The starting design was a 122-residue nanobody (VHH) set against a DUF2835 domain-containing protein from Gammaproteobacteria. Nothing was measured in a laboratory: all structures and effects on binding were computed.

Target sequence: MNQIVVDIHIDSEEVLKAYHGAEFVYAQALDGRRIRFPVNILWSFIGHDGIHGRFVITYNDHNKFERVERL

Starting nanobody, numbered sequentially rather than by an antibody scheme: QVQLVESGGGSVQAGGSLRLSCAASGSISSALVSGWYRQAPGKQRELVAAIFQNGVRLYADFVKGRFTISRDNAKNTVYLQMNSLKPEDTAVYYCKADYRSSGSLDDLESYWGQGTQVTVSS

Computed backbone of the complex, before any changes:
């Protein structure tokens, strides 16, 4: 299991585009790594102003996402 | 399996109102997100409104406060209240619900209704 910590700031307009278009988020982690993930793994964290926060993303060696936690 | 059945469509004059209902055969409160899309002839299907499991509601810009999405978890039903209807709102309206599958976190099971026609005359 691999973990990566990212800061995410996506406004509500961008969430709607991603939901409609099944889009990916490209983020640079706090440790400098880059990750791409489908926005849908963050939908439990949606707020009125979009998705904002620092998240720990857990994924396996086949790049399948297991868990997301907000710090 | 979840089945979604839309109702409430019909013909109305410009400025009128309609309320669409989407009845789900399973729990709508466990859907990660549910919402309404529309498609006019010759056009791409477009998102109208979404309501997330936590109750957050998002709307496409063209809605401009005219439509309201809501959910009744006890009745397993999602609603779209459509006010101040315009001829350009004429389309088939589809309900969609997305559920998280038991696989990886990014695996979703999506279900669509059959659609209900909305026709707005000037």
């Amino acid at each position: 299991m691999n973990q990566i910590v990212v800061d995410i700031h996506i406004d509500s307009e961008e969430v709607l585009k991603a939901y409609h278009g099944a889009e990916f988020v490209y983020a640079q982690a706090l440790d400098g790594r880059r990750i791409r993930f489908p926005v849908n793994i963050l939908w439990s964290f949606i707020g009125h102003d979009g998705i904002h926060g620092r998240f720990v993303i857990t994924y396996n060696d086949h790049n399948k996402f297991e868990r997301v936690e907000r710090l | 399996q979840v089945q979604l059945v839309e109702s409430g469509g019909g013909s109305v004059q410009a400025g009128g109102s309609l309320r669409l209902s989407c009845a789900a055969s399973g729990s709508i409160s466990s859907a990660l997100v549910s919402g309404w899309y529309r498609q006019a002839p010759g056009k791409q299907r477009e998102l109208v409104a979404a309501i997330f499991q936590n109750g957050v509601r998002l709307y496409a810009d063209f809605v401009k406060g005219r439509f309201t999405i809501s959910r009744d978890n006890a009745k397993n039903t999602v609603y779209l209240q459509m006010n101040s209807l315009k001829p350009e709102d004429t389309a088939v309206y589809y309900c969609k619900a997305d559920y998280r599958s038991s696989g990886s976190l990014d695996d979703l099971e999506s279900y669509w209704g059959q659609g209900t026609q909305v026709t707005v005359s000037s």

The binder's V33, Y37, L47 and A50 gathered around Y19 on a target helix, and its D98 hydrogen-bonded to that tyrosine. CDR2 lay against the target's V15, L16 and W43 and the loop from I46 to H48. CDR3 covered the target's P38, N40 and I41 and the stretch from K64 to R67. Each step edited the best binder so far, called the parent.

## Step 1: positions 56 and 59

The edits were V to R at position 56 and Y to M at position 59, both in CDR2. V56 had rested on the target's I46, G47 and H48, while Y59 grazed target L16. Predicted binding was reduced, and the parent stayed. Both new residues kept the same neighbours, so the contacts did not explain the loss.

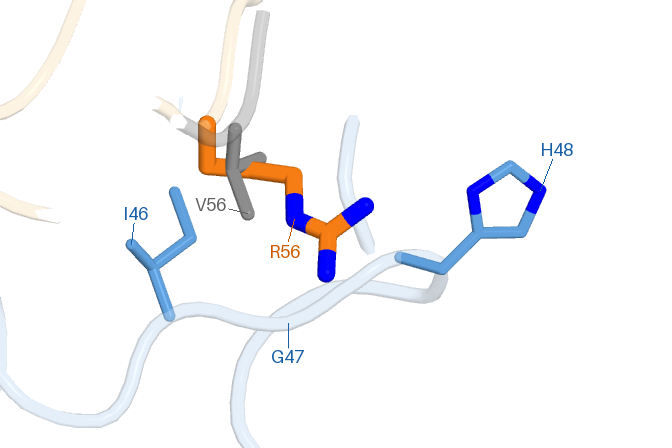
V to R at position 56, with the old side chain gray, the new one orange, and target I46, G47 and H48 blue. In every panel, a dashed line is a polar contact in that particular model; the text follows the consensus of the predictions, so the two can differ.

## Step 2: positions 33, 104 and 106

This step combined V to W at position 33, S to I at position 104 and D to T at position 106. On the target, V33 had touched Y19 and W43, S104 had touched K64 and F65, and D106 had met P38, N40 and F65. Predicted affinity fell sharply, and the edits were dropped. W33 hydrogen-bonded to target Y19, but the binder's A50 and D98 lost their hold on it, suggesting crowding. I104 and T106 both lost target F65, which may also have mattered.

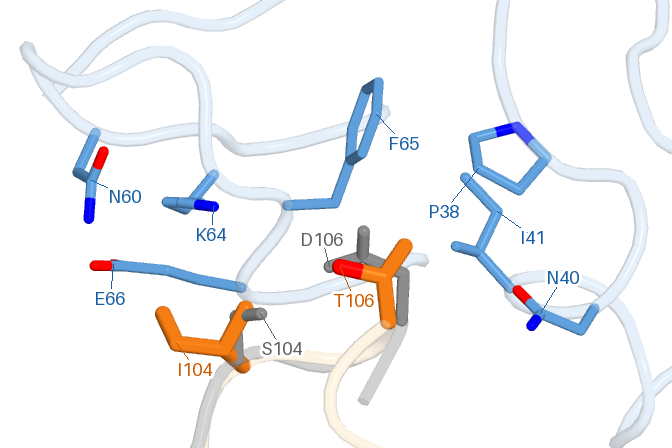
D to T at position 106 and S to I at position 104, near target P38, N40, K64 and F65.

## Step 3: position 104

The edit was S to A at position 104, a CDR3 site lying against target K64 and F65. Predicted binding was essentially unchanged, so the parent remained. A104 touched only K64, and the serine hydroxyl apparently contributed little.

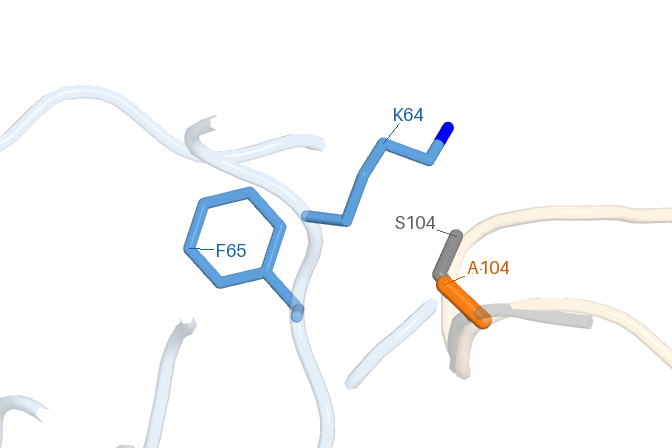
S to A at position 104, beside target K64 and F65.

## Step 4: positions 96, 100 and 104

CDR3 received K to F at position 96, R to W at position 100 and S to W at position 104. K96 had brushed target Y19, R100 had brushed target N40 and S44, and S104 had met target K64 and F65. The result was far inferior by the score and was discarded. F96 settled on target Y19 and H20, and W104 spread to target M1, N60 and E66. However, the binder's Y37, L47 and A50 all lost Y19, so the added bulk may have displaced better packing.

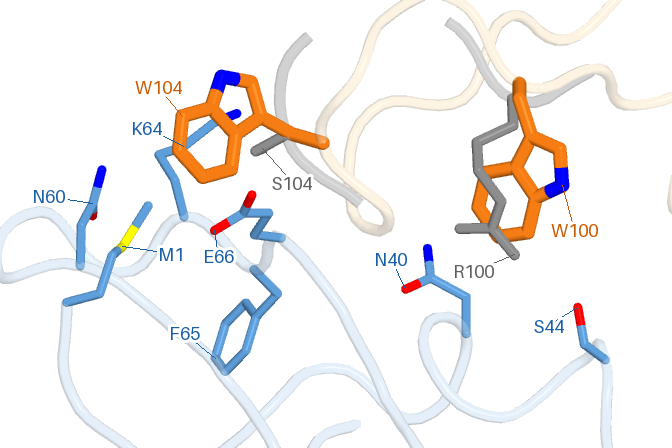
S to W at position 104 and R to W at position 100, with target residues including N40, S44, K64 and F65.

## Step 5: positions 32, 98 and 105

The edits were L to Y at position 32, D to M at position 98 and L to N at position 105. L32 had skimmed target W43, and D98 had bonded to target Y19. L105 had nestled among target I41, F65, E66 and R67, with a backbone hydrogen bond to F65. The modelled interface deteriorated badly, and the parent was kept. The variant could not be placed reliably on the target. Losing a polar bond and a hydrophobic anchor together was a plausible cause, though no edit was isolated.

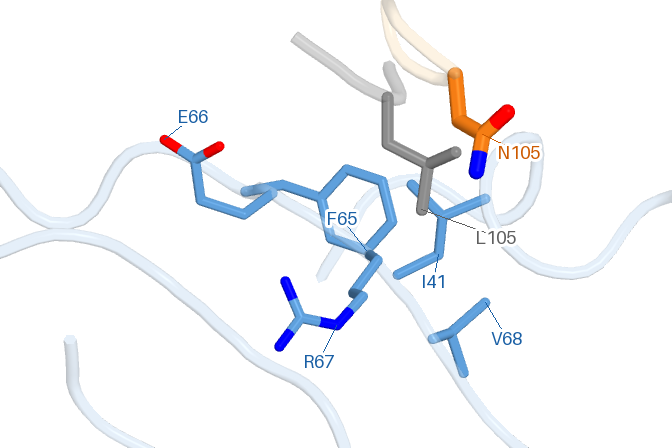
L to N at position 105, with target I41 and F65 through V68.

## Step 6: positions 52 and 103

This step paired F to W at position 52 in CDR2 with G to E at position 103 in CDR3. F52 had leaned on target W43 and I46, and G103 had no lasting contact. Predicted affinity rose, and this design became the parent. W52 additionally reached target V15 and Y19, E103 grazed target F65 and E66, and the binder's D106 gained a hydrogen bond to the F65 backbone. The larger indole probably filled the hydrophobic patch better, although either edit could have contributed.

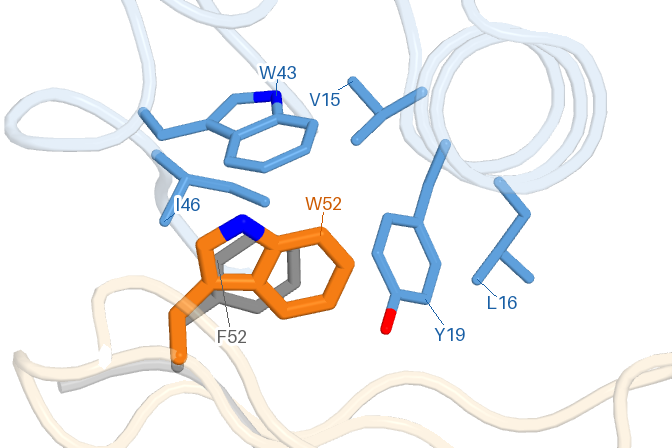
F to W at position 52, among target V15, L16, Y19, W43 and I46.

## Step 7: positions 33 and 52

The edits were V to I at position 33 in CDR1 and W to F at position 52. Both old residues had touched target Y19 and W43, with W52 also on V15 and I46. Predicted binding was reduced, and neither edit was kept. I33 held the valine's contacts, but F52 fell short of target V15 and Y19, and the binder's Y37 lost target Y19 and H20. This was consistent with a preference for tryptophan without proving one.

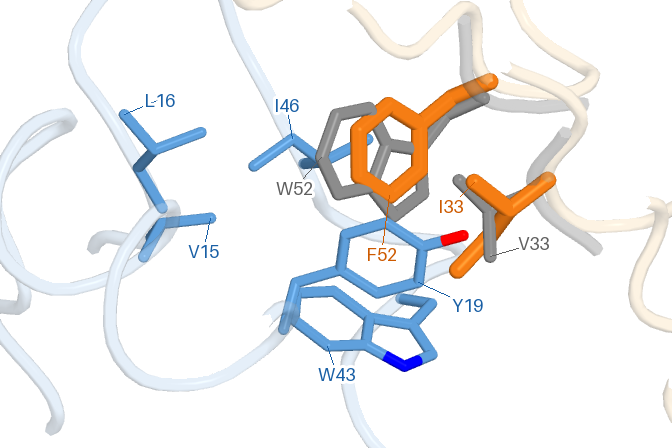
W to F at position 52 and V to I at position 33, near target V15, Y19, W43 and I46.

## Step 8: position 107

The edit was D to K at position 107, where the aspartate had formed a salt bridge with target K64. Predicted affinity fell, leaving the parent in place. K107 found no stable partner, the binder's S104 lost K64, and its L105 lost the backbone bond to target F65. Reversing the charge beside a lysine probably loosened CDR3 in this parent.

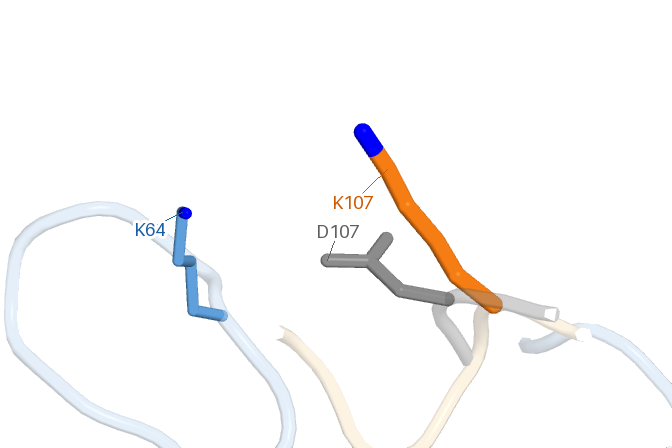
D to K at position 107, with target K64.

## Step 9: positions 103, 106 and 108

CDR3 took E to N at position 103, D to V at position 106 and L to S at position 108. On the target, E103 had grazed F65 and E66, D106 had engaged P38 and F65, and L108 had covered N40 and W43. The design was inferior by the score and was set aside. N103 made no lasting contact, V106 met target N40, I41 and F65, and S108 only brushed N40. Lost leucine packing may have contributed, as may the loss of the backbone bond between binder L105 and target F65.

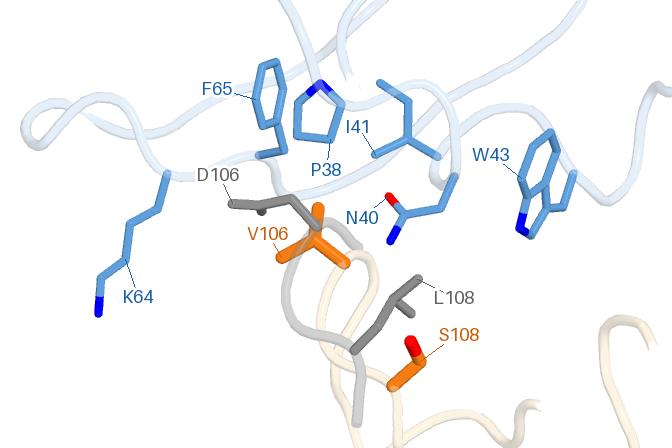
D to V at position 106 and L to S at position 108, near target P38, N40, W43 and F65.

## Step 10: position 56

The edit was V to N at position 56, which had sat on target I46, G47 and H48. Predicted binding was greatly reduced, so valine stayed. N56 hydrogen-bonded to the I46 backbone but lost H48, and the binder's Y37 lost target H20. The new bond probably did not repay the cost of burying a polar amide where a nonpolar side chain had fitted.

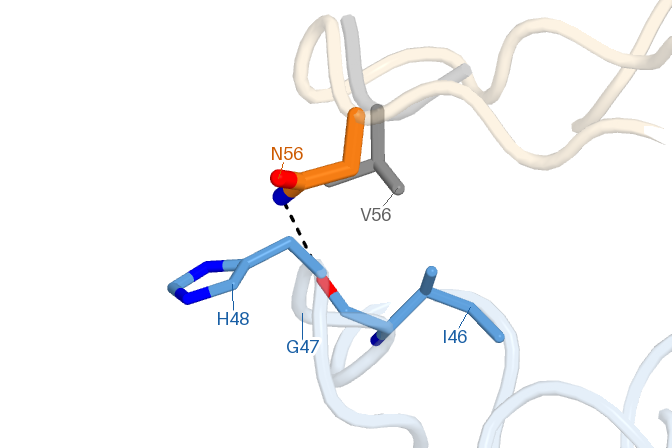
V to N at position 56, against target I46, G47 and H48.

## Step 11: positions 33, 57 and 107

This step joined V to I at position 33, R to A at position 57 and D to K at position 107. V33 had touched target Y19 and W43, R57 had no regular partner, and D107 had paired with target K64. The modelled interface improved, and all three edits passed into the new parent.

I33 kept the same neighbours, A57 grazed target H48, and the salt bridge vanished. The binder's L32 settled on target W43, while its E103 and D106 gained backbone hydrogen bonds to target K64 and N40, respectively. Its Y37 and W52 lost target Y19, and W52 also lost V15. Since I33 and K107 had each appeared in inferior designs, the gain may have come from A57 or from the combination.

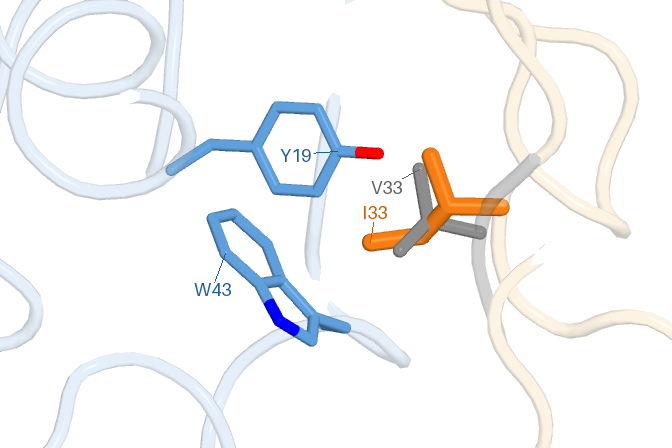
V to I at position 33, beside target Y19 and W43.

## Step 12: position 109

The edit was E to Y at position 109, a CDR3 site with no persistent target contact. The variant was superior by the score and became the parent. Y109 did not engage the target either, but the binder's W52 regained target Y19. Any benefit was presumably indirect, perhaps through loop shape or charge.

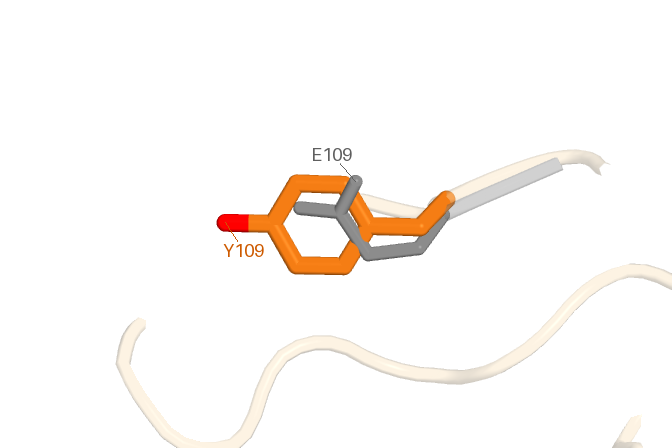
E to Y at position 109, with no target residue near enough to draw.

## Step 13: positions 98 and 108

The edits were D to N at position 98 and L to Y at position 108. D98 had bonded to and rested on target Y19, and L108 had lain against target N40. Predicted affinity fell, and both edits were dropped. N98 preserved its contacts, while Y108 reached target W43 and bonded to the N40 backbone. The binder's R100 lost its own bond to that backbone, so the tyrosine may have displaced a better partner.

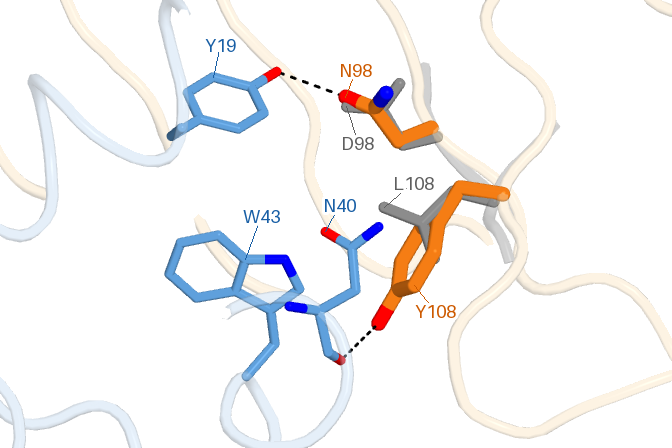
L to Y at position 108 and D to N at position 98, with target Y19, N40 and W43.

## Step 14: positions 54 and 58

CDR2 received N to Q at position 54 and L to I at position 58. N54 had bonded to the backbone of target I46, and L58 had spanned target L16 and H48. The modelled interface deteriorated markedly, and the parent stood. Q54 bonded instead to the backbone of target W43 and S44, and I58 traded target H48 for V15. Both edits preserved chemical character, suggesting that length or branching mattered here.

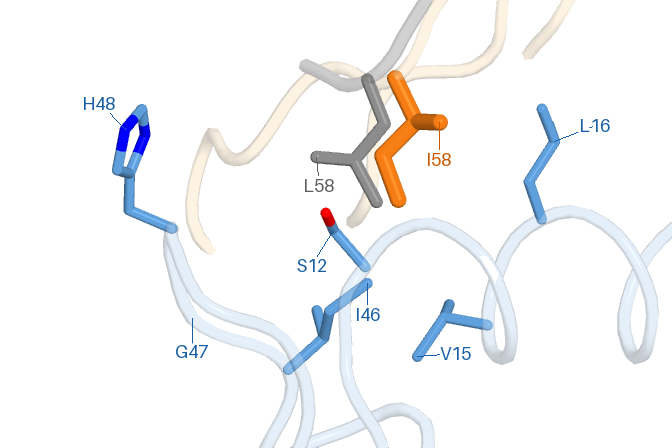
L to I at position 58, with target residues including V15, L16 and H48.

## Step 15: position 52

The edit was W to Y at position 52, where the indole had pressed against target Y19, W43 and I46. Predicted binding was much reduced, and tryptophan was retained. Y52 touched only I46. Its smaller ring probably could not bridge the patch, and its hydroxyl may have suited the nonpolar surroundings poorly.

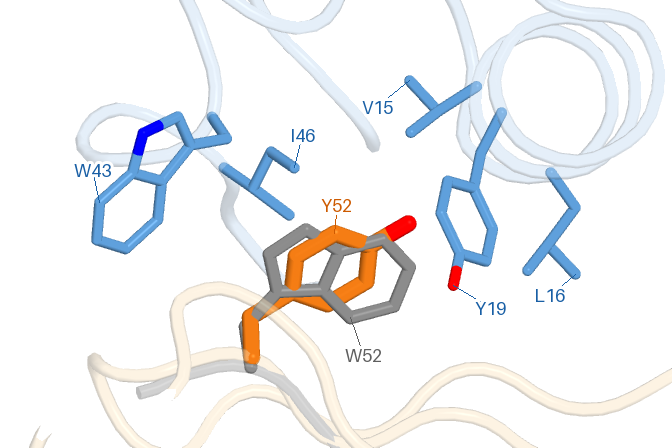
W to Y at position 52, among target V15, L16, Y19, W43 and I46.

## Step 16: positions 32 and 106

The edits were L to M at position 32 and D to Y at position 106. L32 had rested on target W43, and D106 had touched target P38 and F65, with a backbone bond to N40. Predicted affinity fell, so the parent was kept. The new residues retained those contacts and Y106 added target I41, leaving the decline unexplained.

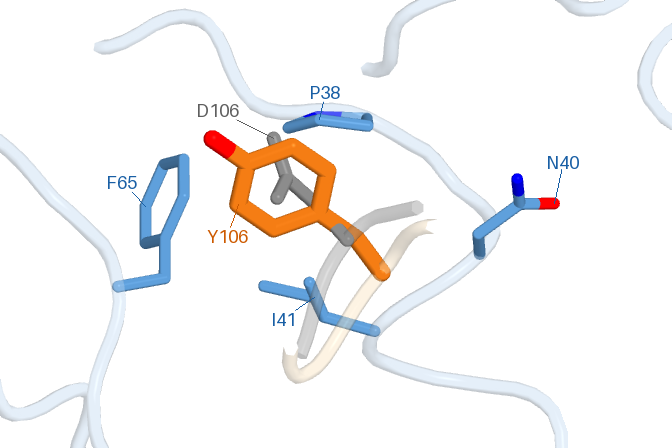
D to Y at position 106, near target P38, N40, I41 and F65.

## The resulting design

The best design came from step 12: QVQLVESGGGSVQAGGSLRLSCAASGSISSALISGWYRQAPGKQRELVAAIWQNGVALYADFVKGRFTISRDNAKNTVYLQMNSLKPEDTAVYYCKADYRSSESLDKLYSYWGQGTQVTVSS

It differed from the start by I33, W52, A57, E103, K107 and Y109. It was far superior to the start by the score, and its interface was predicted with confidence.

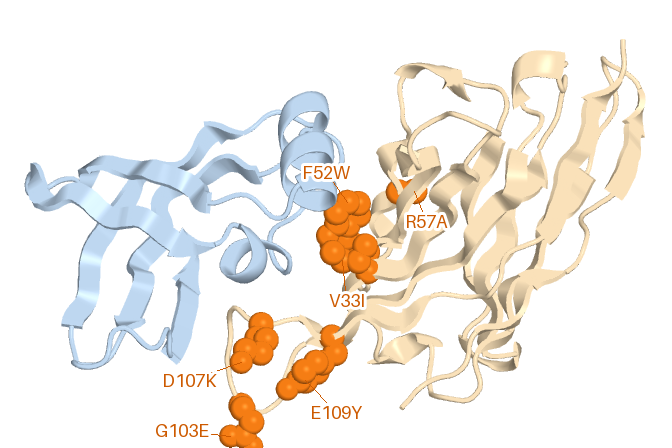
The final complex, with the target pale blue, the binder pale orange, and side chains that differ from the start as orange spheres.

The predictions favored a binder that covered target Y19, W43 and I46 with tryptophan at position 52, aliphatic side chains at 32 and 33, and an aspartate at 98 bonded to Y19. Along the target's I46 to H48 loop, they favored the binder's short amide at 54, small nonpolar valine at 56 and leucine at 58. In CDR3, the preferred design kept a small residue at 104, leucines at 105 and 108, and aspartate at 106 against the target surface around N40, I41 and F65, though most of that evidence came from combined edits.

The predictions disfavored tyrosine at binder position 52, asparagine at 56, and combinations that put bulky rings at 33, 96 or 104. Extra contacts were a poor guide to predicted affinity, especially when existing packing around target Y19 or backbone hydrogen bonds were lost in exchange.